The target is a metallopeptidase from Mycetocola.

Target sequence: MDPRLPPWWGTLFDPSDTAQARVEDDVENADYAAGIVTLGSARWRIRTARLTPTKPGGFVSAWRRGEGGITEPFTADPTLAGMIVFIEDREHRGAFIWDTATLTELGILHSSAHPGKRGFRVYPSWCTGLNRQAEATQRRQAAGFVELRA

Starting binder: QSLSSLSSGEQQKIKAKALKELKKMNKNLEKLIKKFQKASDKEQAKLAKKYYKATDAFMKIHKAHFGEYDDDAGSVLSSLESQ

The predicted pose of the binder on its target:
Amino acid sequence: MDPRLPPWWGTLFDPSDTAQARVEDDVENADYAAGIVTLGSARWRIRTARLTPTKPGGFVSAWRRGEGGITEPFTADPTLAGMIVFIEDREHRGAFIWDTATLTELGILHSSAHPGKRGFRVYPSWCTGLNRQAEATQRRQAAGFVELRA
Amino acid sequence: QSLSSLSSGEQQKIKAKALKELKKMNKNLEKLIKKFQKASDKEQAKLAKKYYKATDAFMKIHKAHFGEYDDDAGSVLSSLESQ
């Protein structure tokens, strides 16, 4: 099992897609647990959110090296279906599964609507006590979130 | 003089000043996004680079006073204000 996939990852997906799953390097970004997974006929960029002790949710890097050595957000890649962000906090486990359109709507990808984000926080459904802006972000992220039942 | 040698009250005053500066920078980031959305494709590339540089400056100040953070400056400021 590839270490960039959490041990519980397969329970989120159809067994026929996970049986032949492959992970390759994300050549543009070698961040923590970064990669590209093939599930069935689709390729997904993967990340694992990093928890911090003082903040709700988790942090995700989503950048590439641009001209002059600067970091830049990703643009839409027609060879990818989207992004999967795994997150685990104690007994809570889940993933954000965001297709390219959702990534664009969230302002993560560079597009005509938003310059894009090189890093962002994710707020799974189990996060409570959020301030107003974090709560609004949580609502926008929620459509793509799948929580693993205990 | 390092921040670790300062009293608790002195550290809070420095953090309050940094938060005020971060709020000003966030308003500029919001203006850059709005300008980006109204711009032509050619101008959008130029404005995106300005936005990335402005977020780098924001991140540097935030890291110095409040620790590591992300590009979502608005969410960060709301979190700091609730403290």
């Amino acid at each position: 099992m590839d270490p960039r996939l959490p041990p519980w990852w397969g329970t989120l997906f159809d067994p026929s897609d996970t049986a032949q799953a492959r992970v390759e390097d994300d050549v543009e970004n070698a961040d923590y647990a970064a990669g590209i997974v093939t599930l069935g006929s689709a390729r997904w960029r993967i990340r694992t959110a990093r928890l911090t002790p003082t903040k709700p949710g988790g942090f995700v890097s989503a950048w590439r090296r641009g001209e002059g050595g600067i970091t830049e957000p990703f643009t839409a890649d027609p060879t990818l279906a989207g992004m999967i962000v795994f997150i685990e906090d104690r007994e809570h486990r889940g993933a954000f599964i965001w297709d390219t359109a959702t990534l664009t709507e969230l302002g993560i990808l560079h597009s005509s609507a938003h310059p894009g984000k090189r890093g962002f926080r994710v707020y799974p459904s189990w996060c409570t006590g959020l301030n107003r802006q974090a709560e609004a972000t949580q609502r926008r992220q929620a459509a793509g979130f799948v929580e693993l039942r205990a | 003089q390092s921040l670790s040698s300062l009293s608790s009250g002195e550290q809070q005053k420095i953090k309050a000043k940094a938060l005020k500066e971060l709020k000003k920078m966030n308003k500029n980031l919001e203006k850059l996004i709005k300008k980006f959305q109204k711009a032509s494709d050619k101008e959008q590339a130029k404005l995106a680079k300005k936005y990335y540089k402005a977020t780098d400056a924001f991140m540097k100040i935030h890291k110095a006073h409040f620790g590591e953070y992300d590009d979502d400056a608005g969410s960060v400021l709301s979190s700091l204000e609730s403290q």

All structures and binding outcomes here are computed predictions, with no experiment behind them.

## Mutant 1: p.Tyr51Trp

Problem: What does p.Tyr51Trp, in the binder's second helix, do to affinity?

Solution: It lowers predicted affinity, so the starting binder remains our reference. Tryptophan keeps tyrosine's contact with target Pro115 and adds His114, but binder Tyr52 loses its hydrogen bond to target His110. The larger ring may disturb its neighbour.

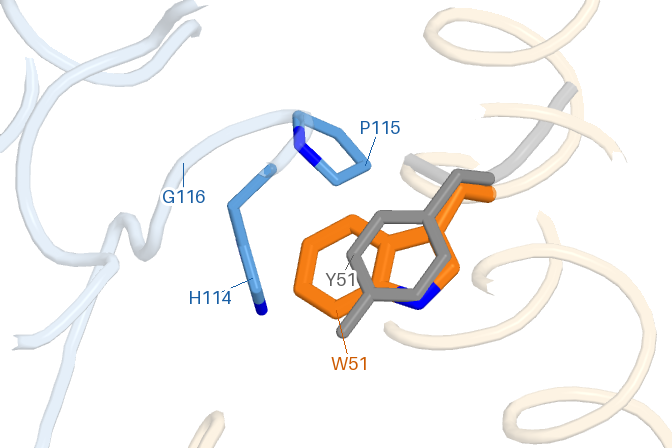
The p.Tyr51Trp change beside target His114 and Pro115, with the old side chain gray, the new one orange and target residues blue. Each close-up shows one of several predicted models, with close polar atoms joined by dashes; the text counts only contacts that most of the models share.

## Mutant 2: p.Asp70Lys

Problem: Assume p.Asp70Lys is introduced into a binder loop. Is binding predicted to drop?

Solution: Yes, sharply. Aspartate rests against target Phe59 and Arg121, whereas the mutant cannot be placed reliably. Repulsion between lysine and that arginine is a plausible cause.

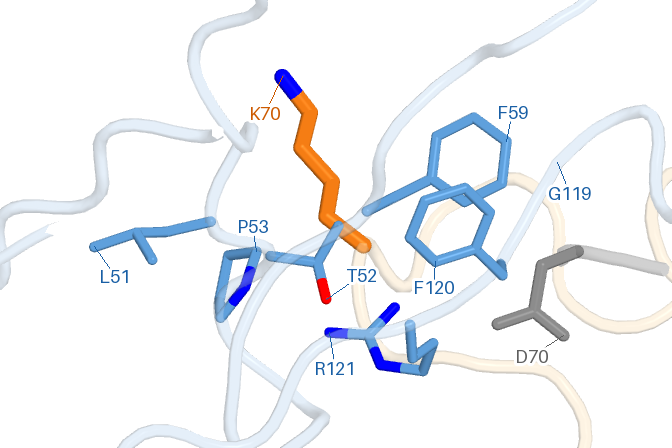
The p.Asp70Lys mutant laid onto the reference pose, near target Phe59 and Arg121.

## Mutant 3: p.Tyr52Glu

Problem: Should we prioritize p.Tyr52Glu, in the second helix, when choosing binders to make?

Solution: No, predicted binding falls steeply. Tyrosine lies against target Glu72, Pro73 and Pro115, and hydrogen-bonds to His110 and the Pro115 backbone. Glutamate retains only the bond from its own backbone to target Arg118. The binder shifts, and its Thr55 loses a hydrogen bond to that arginine. A short, charged side chain probably cannot replace the ring and hydroxyl.

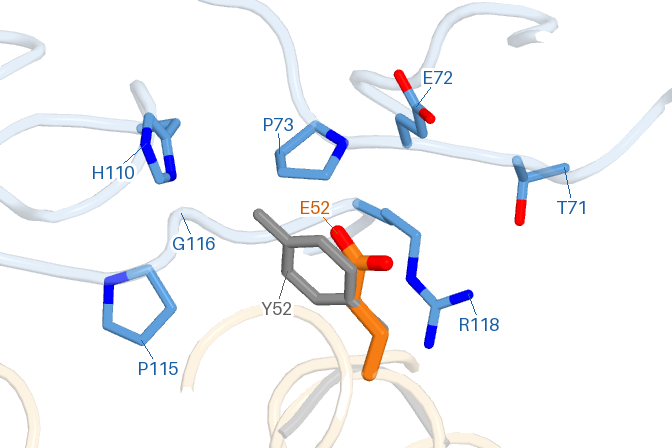
The p.Tyr52Glu change among target Glu72, Pro73, His110, Pro115 and Arg118.

## Mutant 4: p.Glu68Arg

Problem: Judge p.Glu68Arg, in the binder's loop: does binding drop?

Solution: Yes, it is predicted to drop heavily. Glutamate only grazes target Lys55, yet with arginine no dependable binding arrangement emerges. A positive charge near that lysine may be unwelcome.

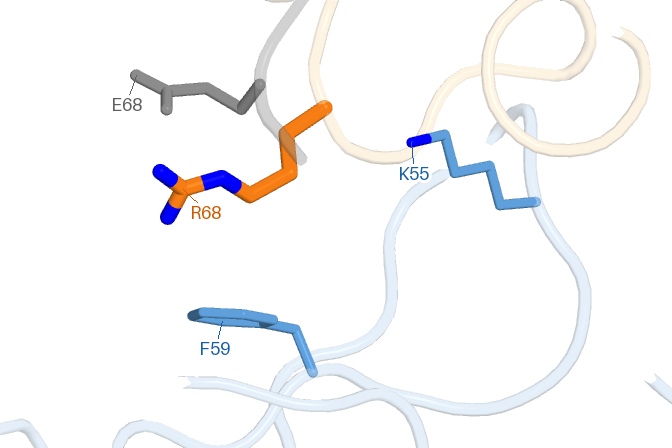
The p.Glu68Arg mutant laid onto the reference pose, near target Lys55 and Phe59.

## Mutant 5: p.Phe36Tyr

Problem: What does p.Phe36Tyr, in the binder's first helix, do to affinity?

Solution: It raises predicted affinity, and this mutant becomes the reference. The binder repositions, but the ring still covers the target loop from His110 to Pro115. Tyrosine adds a hydrogen bond to the target's Ser111 backbone, so the gain probably comes from a new polar contact with packing preserved.

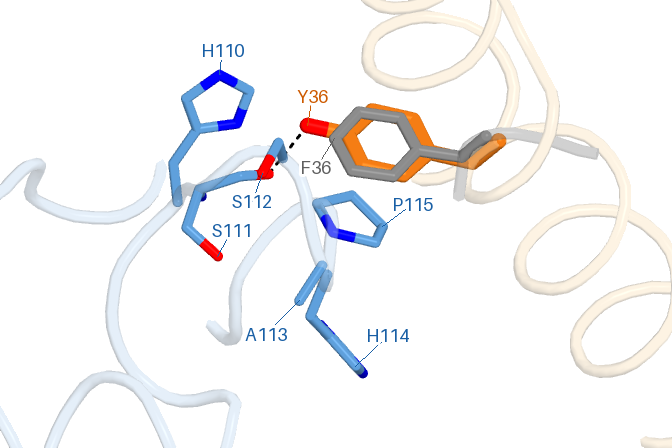
The p.Phe36Tyr change beside target residues His110 through Pro115.

## Mutant 6: p.Ser75Glu

Problem: Suppose the binder's third helix carries p.Ser75Glu. Is binding predicted to drop?

Solution: No, it is predicted to stay about level, and the reference stands. Serine only brushes target Arg121, while glutamate packs and hydrogen-bonds with target Tyr123 and Thr137. In the shifted pose, however, binder Thr55 loses its bond to target Arg118, so gains and losses may cancel.

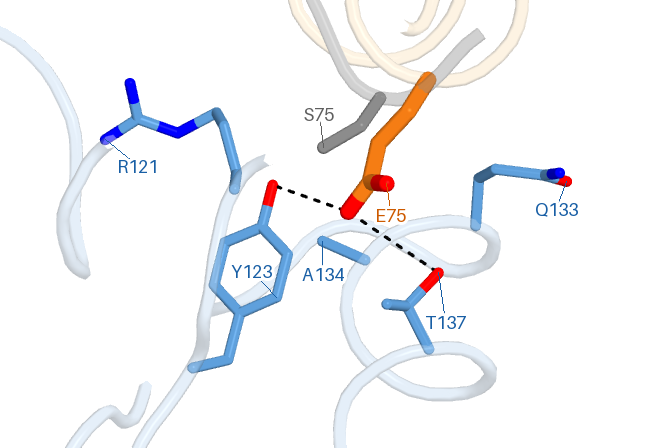
The p.Ser75Glu change near target Arg121, Tyr123 and Thr137.

## Mutant 7: p.Tyr36Trp

Problem: Does a binder with p.Tyr36Trp deserve priority?

Solution: No, predicted binding is far weaker. Tryptophan hydrogen-bonds to the backbones of target Ser111 and Ser112, but gives up tyrosine's packing against both as the binder moves. The bulkier ring seems to fit this loop poorly.

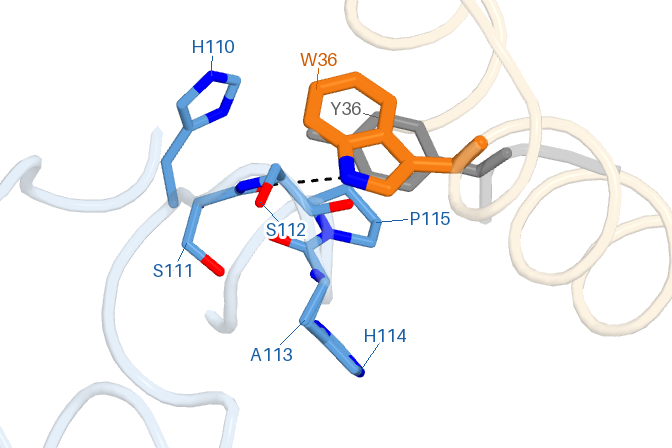
The p.Tyr36Trp change beside target residues His110 through Pro115.

## Mutant 8: p.Lys15Arg

Problem: Consider p.Lys15Arg, in the binder's first helix: does binding drop?

Solution: No, predicted binding holds steady, and the change is set aside. Both side chains are positive and neither consistently touches the target. Contacts gained and lost elsewhere make little net difference.

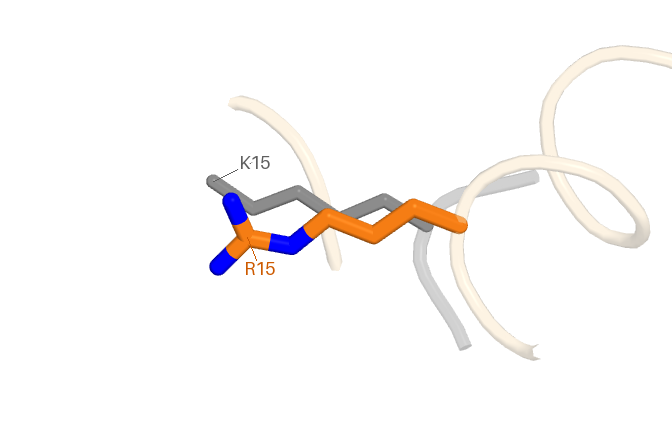
The p.Lys15Arg change, with no target residue close enough to draw.

## Mutant 9: p.Leu80Lys

Problem: How does p.Leu80Lys, in the binder's third helix, affect affinity?

Solution: Predicted affinity hardly moves, so leucine stays. Although the pose shifts, neither residue makes lasting target contact, which may explain why a charge is tolerated here.

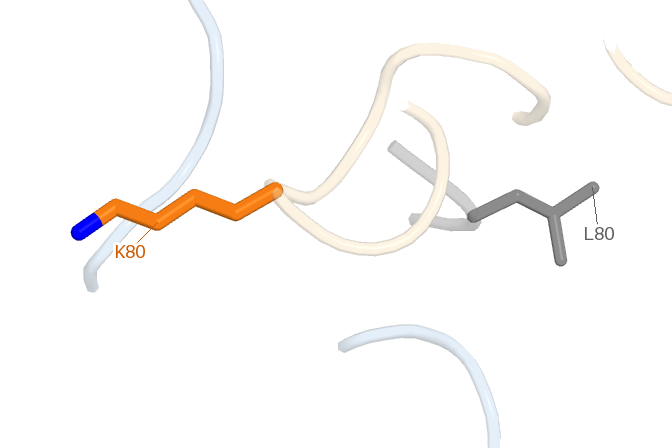
The p.Leu80Lys change, with the old binder laid onto the new pose and no target residue nearby.

## Mutant 10: p.Gly74Thr

Problem: Assume p.Gly74Thr enters the binder's third helix. Should we expect binding to drop?

Solution: No, it is expected to stay level, and we keep glycine. Threonine reaches target Gln133 where glycine has no steady contact, but binder Ile33 slips off target Pro115, perhaps offsetting the gain.

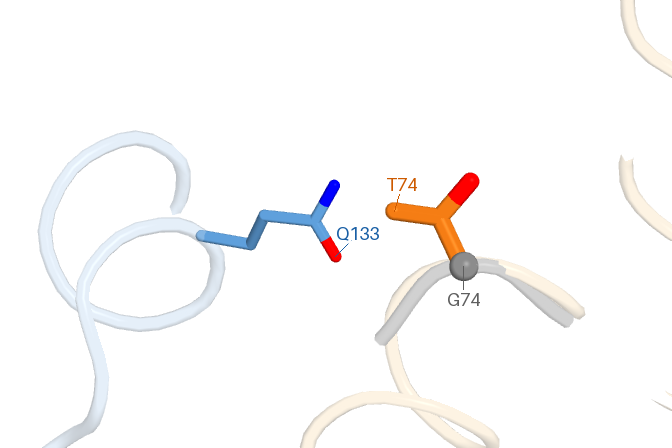
The p.Gly74Thr change beside target Gln133.

## Mutant 11: p.Glu68Tyr

Problem: Should we prioritize the binder loop change p.Glu68Tyr?

Solution: There is no particular reason to, as predicted binding is essentially unchanged. Neither tyrosine nor the current reference's glutamate engages the target steadily. The acid appears dispensable, suggesting that arginine's earlier penalty comes from what arginine adds.

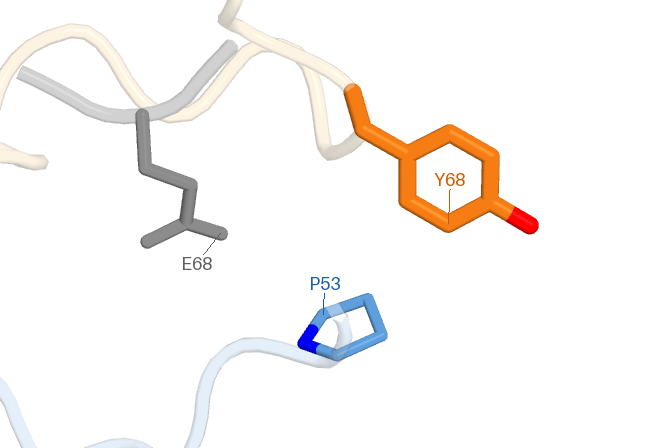
The p.Glu68Tyr change near target Pro53, with the old binder laid onto the new pose.

## Mutant 12: p.Ile33Leu

Problem: Judge p.Ile33Leu, in the binder's first helix: does binding drop?

Solution: No, modelled binding holds steady, and isoleucine stays. Despite a shift in pose, both residues nestle against target His114 and Pro115. A hydrophobic side chain of equal size apparently serves as well.

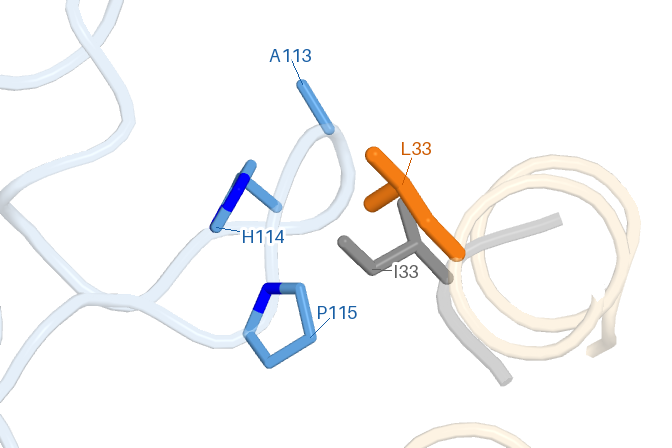
The p.Ile33Leu change beside target Ala113, His114 and Pro115.

## Mutant 13: p.Asp71Asn

Problem: What does p.Asp71Asn, in the binder's loop, do to affinity?

Solution: Nothing meaningful is predicted, so the reference stands. Aspartate forms a salt bridge with target Arg118 in the starting binder, but has no stable partner in the current reference. Asparagine, in a shifted pose, merely skims target Phe59 and Arg118 through Phe120. Removing an unpaired charge presumably costs little.

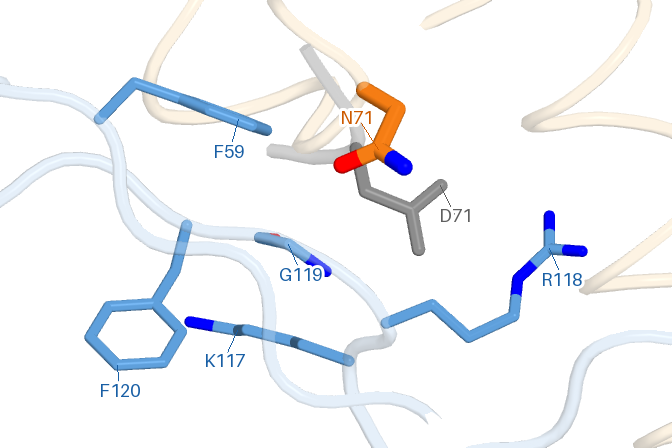
The p.Asp71Asn change near target Phe59, Arg118, Gly119 and Phe120.

## Mutant 14: p.Asp56Val

Problem: Suppose we put p.Asp56Val in the binder's second helix. Is binding predicted to drop?

Solution: Yes, severely. Aspartate forms a salt bridge with target Arg118, which nonpolar valine cannot supply. The mutant has no trustworthy pose, suggesting that this charge pair anchors the interface.

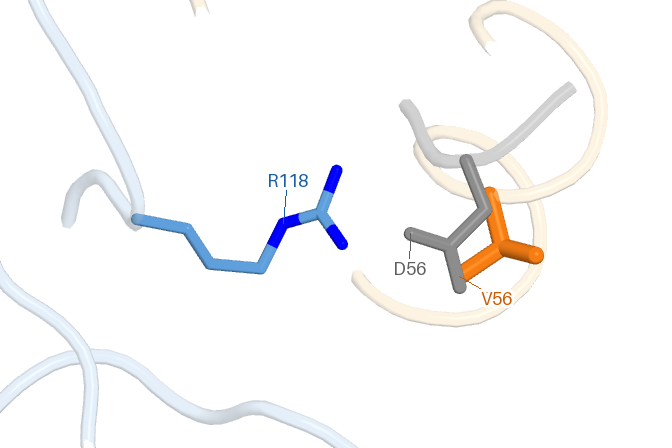
The p.Asp56Val change beside target Arg118.

## Mutant 15: p.Asn26Tyr

Problem: Is p.Asn26Tyr, in the binder's first helix, worth prioritizing?

Solution: Yes, predicted binding rises, making this the new reference. Neither residue steadily contacts the target, so the effect seems indirect. As the binder resettles, its Asp71 gains salt bridges with target Lys55 and Arg121, and its Asp72 hydrogen-bonds to that arginine's backbone. Binder Thr55 loses its bond to target Arg118. The contacts do not reveal why tyrosine prompts this movement.

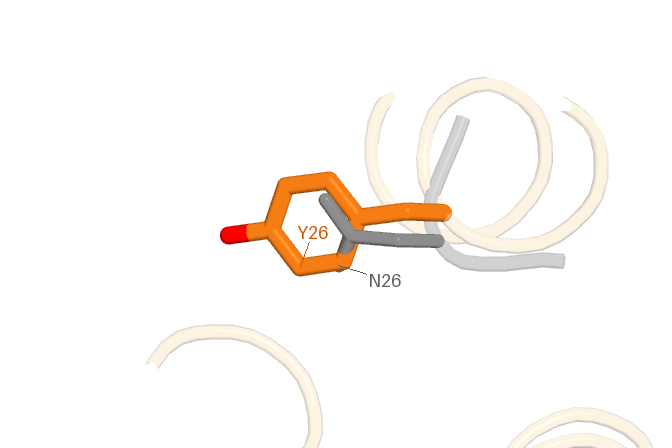
The p.Asn26Tyr change, with no target residue close enough to draw.

## Mutant 16: p.Ile33Val

Problem: Judge the binder carrying p.Ile33Val: does binding drop?

Solution: Yes, predicted binding drops, and isoleucine stays. Valine still meets target His114 and Pro115, but binder Ser75 loses its backbone hydrogen bond to target Lys55, and binder Ser78 parts from target Gln133. Since leucine is tolerated, valine may be too small, though the link to those distant losses is unclear.

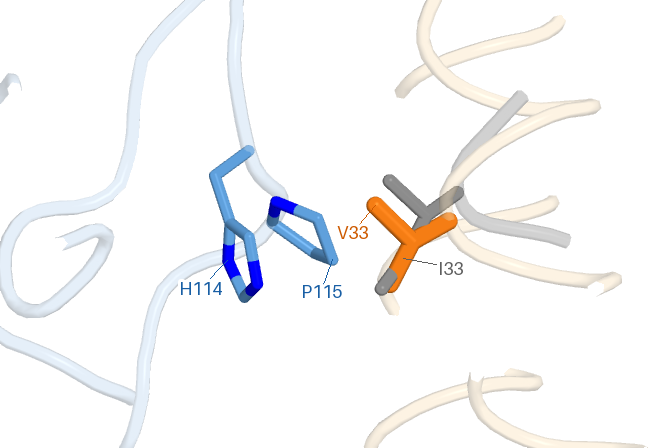
The p.Ile33Val change beside target His114 and Pro115.

## What the predictions favor

The best design carries p.Asn26Tyr+p.Phe36Tyr. Its interface is modelled with confidence, and it is predicted to bind far better than the starting binder.

Final sequence: QSLSSLSSGEQQKIKAKALKELKKMYKNLEKLIKKYQKASDKEQAKLAKKYYKATDAFMKIHKAHFGEYDDDAGSVLSSLESQ

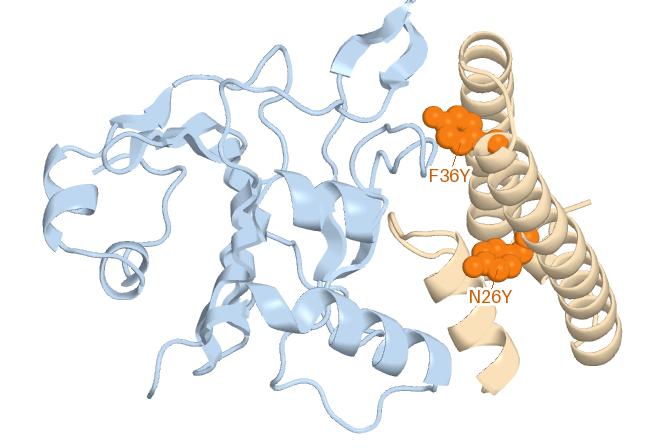
The final complex, with the target pale blue, the binder pale orange and the side chains from p.Asn26Tyr+p.Phe36Tyr as orange spheres.

Against the target's His110 to Pro115 loop, the predictions favor tyrosines at binder positions 36 and 52, which combine ring packing with hydrogen bonds. Binder Tyr51 and an isoleucine or leucine at 33 add packing. Binder Gln37 and Gln44 bond to that loop's backbone, though neither is varied here.

The target's positive residues favor acidic partners: binder Asp56 for target Arg118 and, in the final pose, binder Asp70, Asp71 and Asp72 around target Lys55, Phe59 and Arg121. Binder Tyr26 appears to help indirectly.

The predictions disfavor tryptophan at binder positions 36 and 51, valine at 33 and 56, glutamate at 52, and positive charge at 68 and 70. Extra contacts from positions 74 and 75 bring no clear predicted gain.